Exploring side chains in a minibinder for NirD

The target is NirD, the small subunit of nitrite reductase, from Pseudomonadota.

Target sequence: MMWKNICKASELDQDQGVSVTVEGKEIGVFLVDEKPYAIADICPHAYARLSQGFVDGDTVECPLHEAVFEIKTGKCTKGPGSDVTIYPIQIVDGQVQIQL

Starting binder sequence: GERRRRLIETARRWLPPEHFEELRRIVEAAEAKDVLRAVMKFFKRIGVETPGQYEAARRVLDAAMEVSR

Structure prediction before any mutation:
């Protein structure tokens, strides 16, 4: 599968997610320990965006529900939700790239 | 500042007056670094259920992120 450029690495922040839309999919991009991670941005319960939620190290709390997700794995660790999809991601020459 | 003013204007545009007035007071009382979490707590307390409410919440949360950035 091909890598797709989605944003500049300089747009990423340890404390806030970044929302991007790629081929109709809404993706939340996060930094954990200076490494990029990509998860589905839409919370499974309803159409809240995880990239607008509270990041605490390697977890993100849904901004509108009680769900908490591990950023590295997409696993729902609090609340009655399903896990979210994760996507391969890398940084090459200052560009963040993902595979869908 | 300007980011806080934008947040308040976004809230006025997208929320019913009762919710706007309450959120404005919360935003005005919070320090910038705490605004995003305060706005999240507000929406969780009142409940967001309809598509229109989700759109309003997304708009307001986006502005709150800029204040706390």
């Amino acid at each position: 599968m091909m890598w797709k450029n989605i944003c500049k690495a300089s747009e990423l922040d340890q404390d806030q997610g970044v929302s991007v839309t790629v081929e109709g999919k809404e993706i939340g991009v996060f930094l954990v320990d200076e490494k990029p991670y990509a998860i589905a941005d839409i919370c499974p319960h309803a159409y809240a965006r995880l990239s607008q939620g509270f990041v605490d190290g390697d977890t993100v709390e849904c901004p509108l529900h009680e769900a908490v997700f591990e950023i590295k794995t997409g696993k729902c660790t609090k609340g009655p939700g399903s896990d979210v999809t994760i996507y391969p991601i890398q940084i090459v020459d200052g560009q963040v790239q993902i595979q869908l | 500042g300007e980011r806080r003013r934008r947040l308040i204007e976004t809230a006025r545009r997208w929320l019913p007056p009762e919710h706007f007035e309450e959120l404005r007071r919360i935003v005005e009382a919070a320090e910038a670094k705490d605004v995003l979490r305060a706005v999240m707590k507000f929406f969780k307390r009142i409940g967001v259920e309809t598509p229109g409410q989700y759109e309003a919440a997304r708009r307001v949360l986006d502005a709150a992120m800029e204040v706390s950035r």

All structures and changes in binding described here are predictions, not measurements.

What do R37W, D62L and M65Q do to the starting binder, our first baseline? Its R37 rests on target F54, D62 grazes target Q52, and M65 lies against target Q16 and Q52.

Result: The design is predicted to weaken binding, so the baseline stays. It cannot be placed reliably on the target, and the three effects cannot be separated.

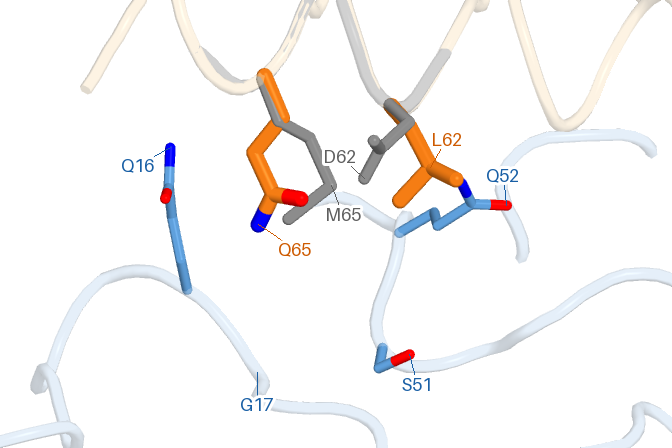
M65Q and D62L overlaid on the baseline pose near target Q16, G17, S51 and Q52, with old side chains gray, new ones orange and target residues blue. Only one of the repeated predictions is pictured each time, with dashes for its possible hydrogen bonds; the description keeps to bonds found in a majority of the models.

What about V48L with M65H? Binder V48 sits in a loop touching target L64, while M65, in helix 4, meets target Q16 and Q52.

Result: The pair is predicted to be neutral and is not kept. L48 still touches target L64, and the new histidine hydrogen-bonds to the backbone of target G17 while contacting S51 and Q52. Other contacts shift too, so gains and losses may cancel.

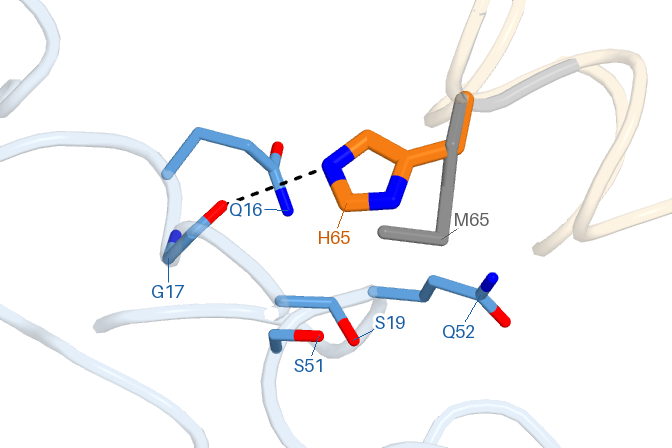
M65H near target Q16, G17, S51 and Q52, with the old binder overlaid on the new pose.

How does K44V fare? Binder K44, in helix 3, forms a salt bridge with target E61, hydrogen-bonds to the backbone of target C62 and H65, and lies against P63 and L64.

Result: Predicted affinity is lower, and no dependable binding geometry emerges. Valine is short and uncharged, so it probably forfeits the polar contacts made by lysine's amino group.

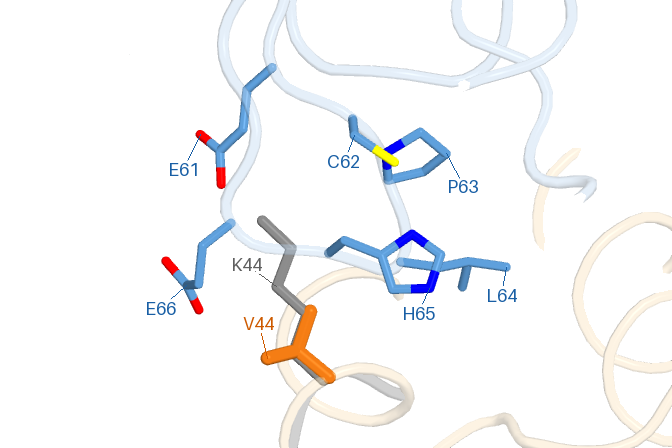
K44V overlaid on the baseline pose beside target E61 through E66.

What happens with L36R and R58Y? Binder L36, in helix 3, only brushes target Q52 and G53. Binder R58 has a backbone hydrogen bond to target Q52 and sits against another positive residue, target R49.

Result: The calculation favors this design, which becomes the baseline. R36 hydrogen-bonds to the backbone of target D15 and G53 and touches Q16. Y58 keeps the backbone bond and rests against target R49 and Q52. The added bonds, relief of charge repulsion, or both could explain the gain.

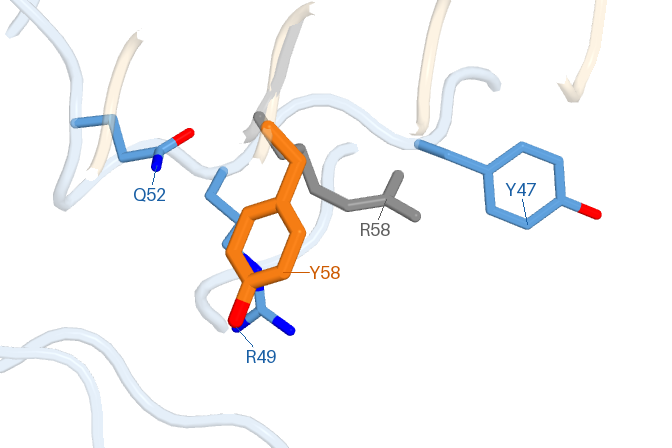
R58Y beside target Y47, R49 and Q52.

What does M40H do on its own? Binder M40 extends from helix 3 onto target G53, F54 and P63.

Result: The substitution is predicted to be deleterious, and the binder's placement becomes uncertain. A rigid, polar ring may suit this largely nonpolar patch less well than flexible methionine.

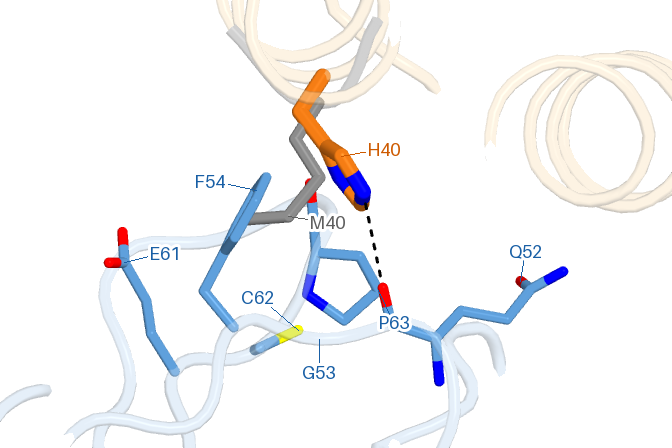
M40H near target G53, F54, E61 and P63.

How do Y54E and L61D, both in helix 4, affect the design? Binder Y54 contacts target Y47, L64 and H65, hydrogen-bonding to the last, and binder L61 sits on target Q52 and P63.

Result: Predicted affinity is much lower, with no reliable model of the complex. Burying carboxylates where an aromatic ring and a leucine sat is probably costly, though either substitution could dominate.

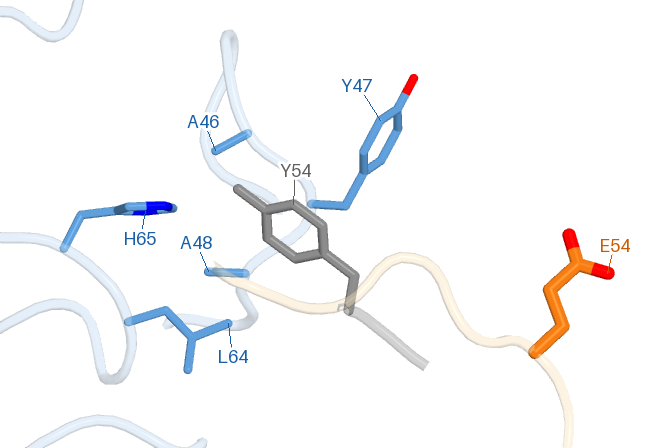
Y54E overlaid on the baseline pose near target A46, Y47, L64 and H65.

What follows from combining R36K, M40D and A57F? Binder R36 bonds to the backbone of target D15 and G53, M40 covers target G53, F54 and P63, and A57 touches target L64.

Result: The calculation strongly disfavors the combination and finds no convincing arrangement. A charge on the nonpolar patch or crowding at target L64 could be responsible, and a cost from R36K cannot be excluded.

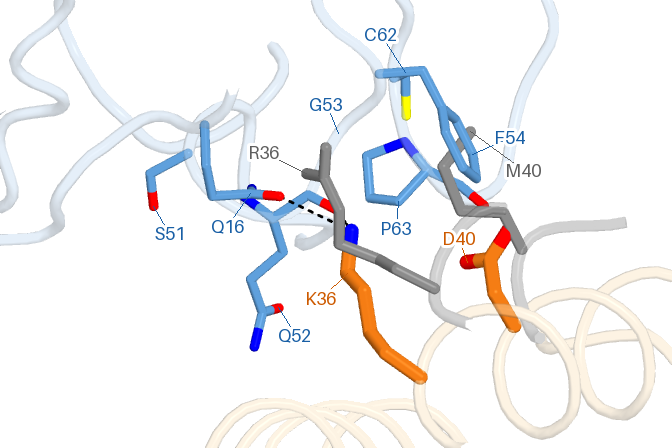
R36K and M40D near target Q16, G53, F54 and P63.

What about the helix 3 neighbors F43L and K44H? Binder F43 leans on target L64, while K44 pairs with target E61 and bonds to the nearby backbone.

Result: Together they are predicted to weaken binding greatly, leaving the new contacts unclear. Histidine, shorter than lysine and mostly neutral, probably cannot sustain the salt bridge, and the smaller leucine may add to the loss.

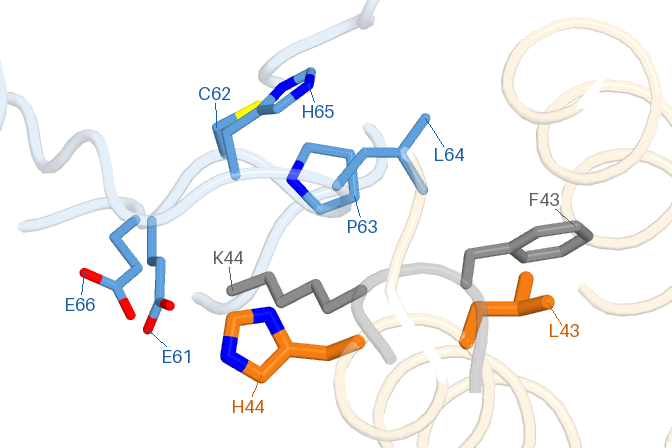
K44H and F43L beside target E61 through E66.

What does R36H do alone? The binder's arginine touches target Q16 and hydrogen-bonds to the backbone of target D15 and G53.

Result: Predicted affinity is much higher, and this is the new baseline. H36 hydrogen-bonds to the backbone of target Q52. Elsewhere, binder R37 gains a salt bridge with target E61, M40 also reaches that glutamate, and M65 gains a backbone hydrogen bond to target Q16. A compact polar side chain may let the surrounding residues settle more closely onto the target.

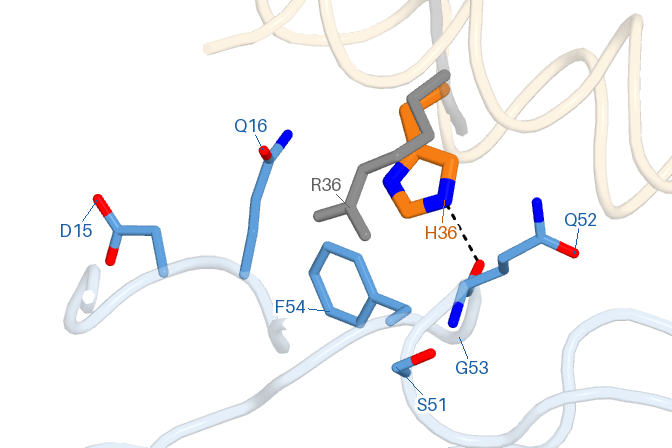
R36H near target D15, Q16, Q52 and G53.

How do W14Y, A32P and M65R compare? Binder W14 and A32 make no lasting contact with the target. M65 lies against target Q16 and Q52, with a backbone hydrogen bond to Q16.

Result: Predicted affinity is essentially unchanged, and the baseline stays. R65 preserves those contacts and adds a hydrogen bond to the backbone of target G17, so an extra bond need not bring a net gain.

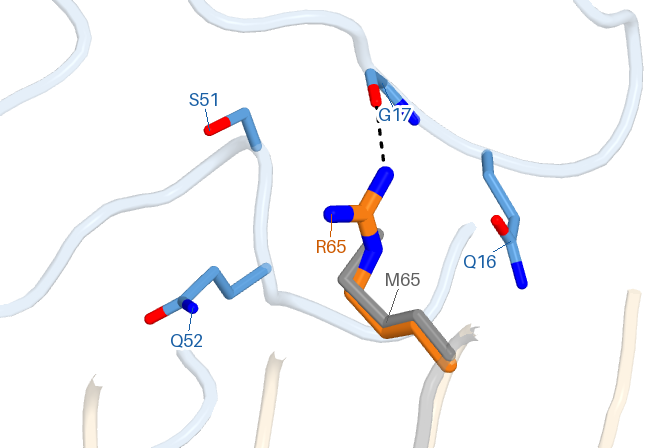
M65R beside target Q16, G17, S51 and Q52.

What happens with M40L, S68N and R69Q? Binder M40 now contacts target G53, F54, E61 and P63. At the binder's tail, S68 skims target Q16, while R69 hydrogen-bonds to it and forms a salt bridge with target D13.

Result: This design is predicted to be highly deleterious and has no well-defined placement. Branched leucine may fit poorly, and glutamine cannot make the salt bridge, but neither effect is isolated.

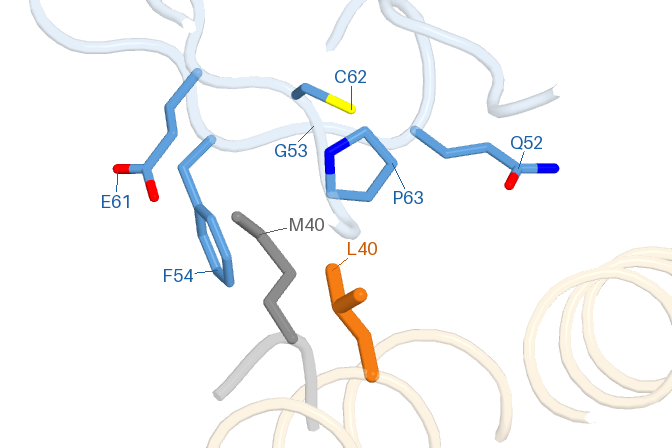
M40L near target G53, F54, E61 and P63.

And M40F by itself? This puts an aromatic ring where the binder's methionine meets target G53, F54, E61 and P63.

Result: The substitution is strongly disfavored by the calculation. F40 touches the same residues, but binder R37 loses its salt bridge with target E61, F43 loses contact with target L64, and K44 no longer nestles against target H65. The bulkier ring seems to disturb its neighbors' fit.

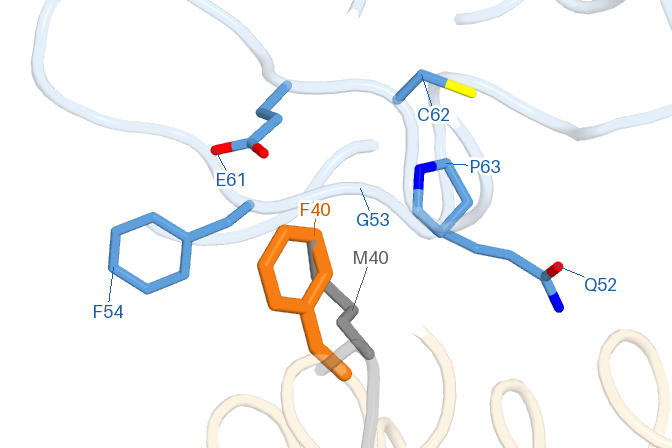
M40F near target G53, F54, E61 and P63.

What do F43W and M65S do together? Binder F43 contacts target L64, and M65 spans target Q16 and Q52.

Result: Binding is predicted to weaken sharply. W43 still meets target L64, whereas S65 hardly reaches target Q16. Losing the long side chain is a plausible cause, although tryptophan may carry its own cost.

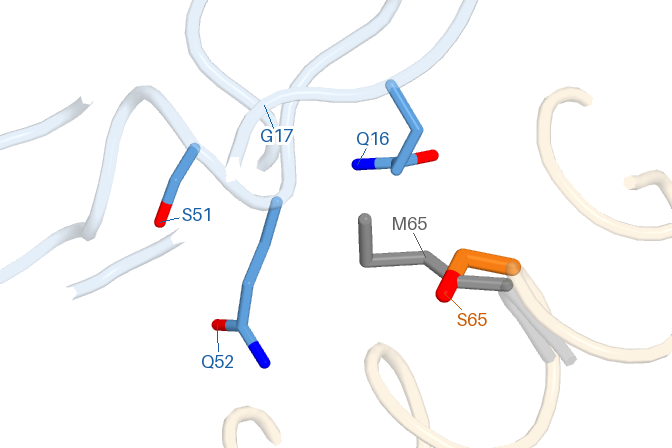
M65S beside target Q16, G17, S51 and Q52.

What about Y58D with R69K? Binder Y58 rests on target R49 and Q52, and R69 engages target D13 and Q16.

Result: The design is predicted to be neutral and is not carried forward. D58 forms a salt bridge with target R49 and adds a hydrogen bond to Q52, while K69 loses target D13 and only grazes Q16. One salt bridge may be making up for the other.

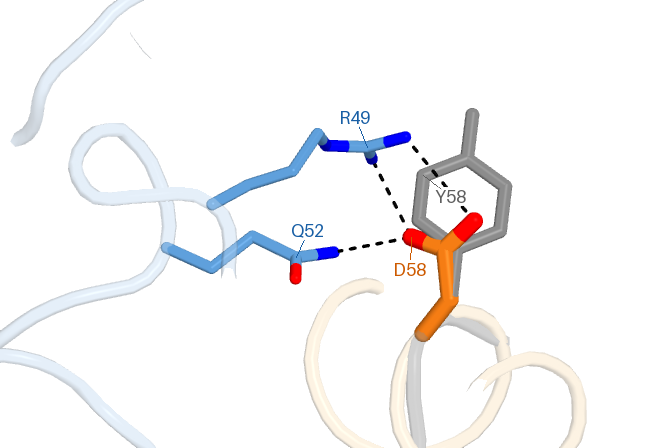
Y58D beside target R49 and Q52.

How does L61P fare? Binder L61 sits within helix 4, against target Q52 and P63.

Result: Predicted affinity is far lower, and the complex cannot be modelled with confidence. Proline lacks the backbone NH that a helix uses for hydrogen bonding, so it may distort helix 4 as well as removing leucine's contacts.

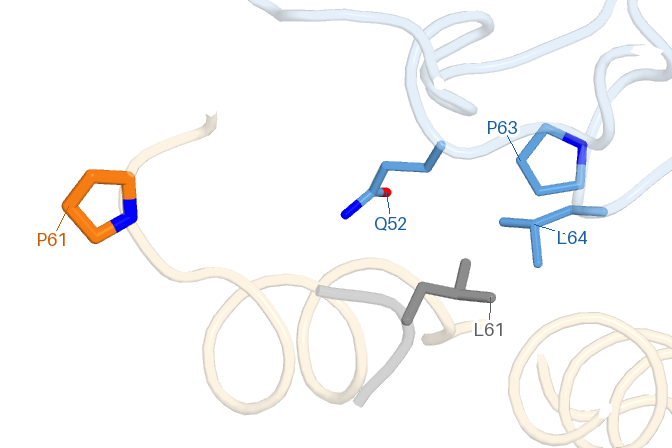
L61P overlaid on the baseline pose near target Q52, P63 and L64.

What comes of A32P, D62E and M65R? Binder A32 has no steady partner on the target, D62 scarcely reaches target Q52, and M65 contacts target Q16 and Q52.

Result: The combination is predicted to strengthen binding and becomes the baseline. E62 lies against target Q52 and hydrogen-bonds to it. R65 retains methionine's contacts and bonds to the backbone of target G17 and S51. Since A32P and M65R were neutral alongside W14Y, glutamate's extra reach is a likely contributor, though D62E is not tested alone.

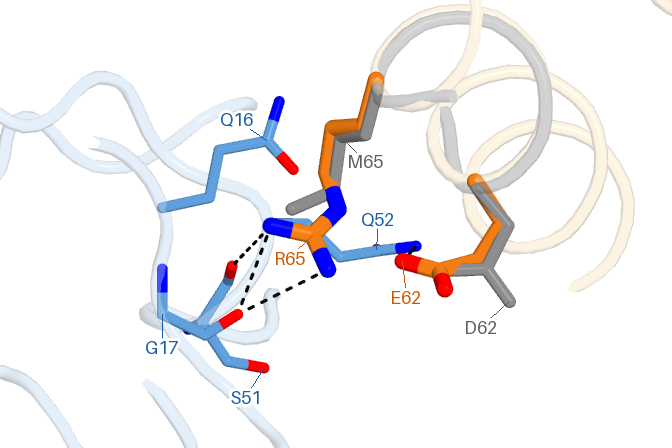
M65R and D62E near target Q16, G17, S51 and Q52.

What is the effect of E62I and S68G? Binder E62 hydrogen-bonds to target Q52, and S68 lightly touches target Q16.

Result: The calculation heavily disfavors the pair and leaves the binding geometry unresolved. Isoleucine's side chain cannot make that hydrogen bond, and glycine may loosen the end of the helix.

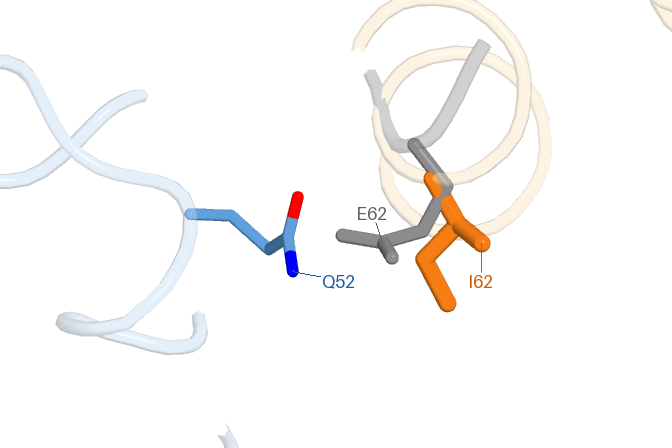
E62I beside target Q52.

How about M40I with R65F? Binder M40 covers the patch around target F54 and P63, while R65 has hydrogen bonds to target Q16, G17 and S51.

Result: These substitutions are predicted to be very deleterious, and no trustworthy complex emerges. Isoleucine branches close to the backbone and may not reproduce methionine's fit, while phenylalanine lacks arginine's side-chain hydrogen bond donors. Either could account for the loss.

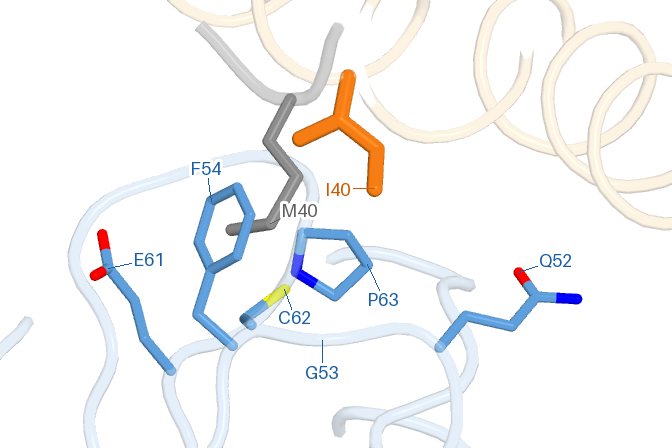
M40I near target G53, F54, E61 and P63.

What does L61Y do? In this baseline, binder L61 nestles against target Q52, P63 and L64.

Result: Predicted affinity is much lower, with no reliable placement of the binder. Tyrosine is probably too large for the space that leucine fills.

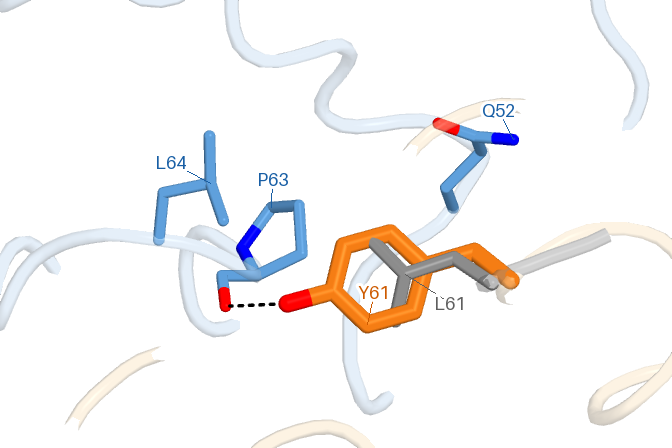
L61Y beside target Q52, P63 and L64.

The best design overall carries A32P, L36H, R58Y, D62E and M65R relative to the start. Its predicted affinity is much higher than the starting binder's, and its interface is modelled with confidence.

Final binder sequence: GERRRRLIETARRWLPPEHFEELRRIVEAAEPKDVHRAVMKFFKRIGVETPGQYEAAYRVLEAAREVSR

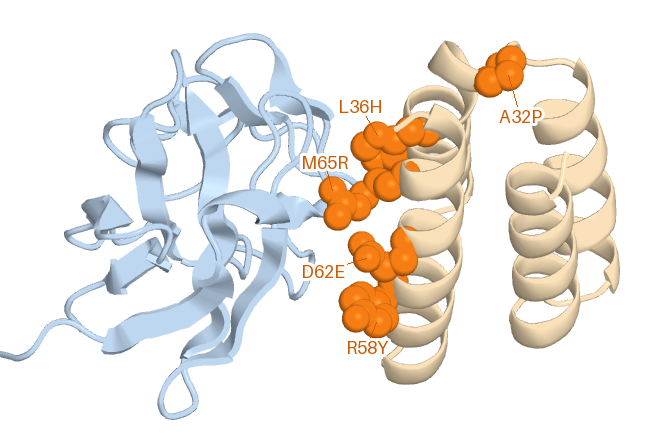
The final complex, with the target pale blue, the binder pale orange and side chains that differ from the start shown as orange spheres.

For this target, the predictions favor a closely fitted nonpolar center on binder helices 3 and 4. Binder M40 covers target G53, F54 and P63, while binder F43, V48, Y54, A57 and L61 surround target L64. Shape appears to matter as much as hydrophobicity: every design replacing the binder's M40 or L61 is disfavored, including single substitutions at each. Beside this center, the models favor long, positive side chains at binder positions 44 and, less certainly, 37, both facing target E61.

The predicted gains come around the edge, near target Q16, R49 and Q52. Histidine at binder position 36 has the clearest support. Glutamate at 62 and arginine at 65 belong to a favored combination and are long enough to hydrogen-bond to target Q52 and the nearby backbone. At binder position 58, tyrosine or possibly aspartate appears to suit target R49. The predictions argue against rings at binder position 40, proline or tyrosine at 61, and losing the lysine at 44. More tentatively, because those designs change several residues at once, they also argue against acids in the nonpolar center, a very short side chain at 65, and a positive charge facing target R49.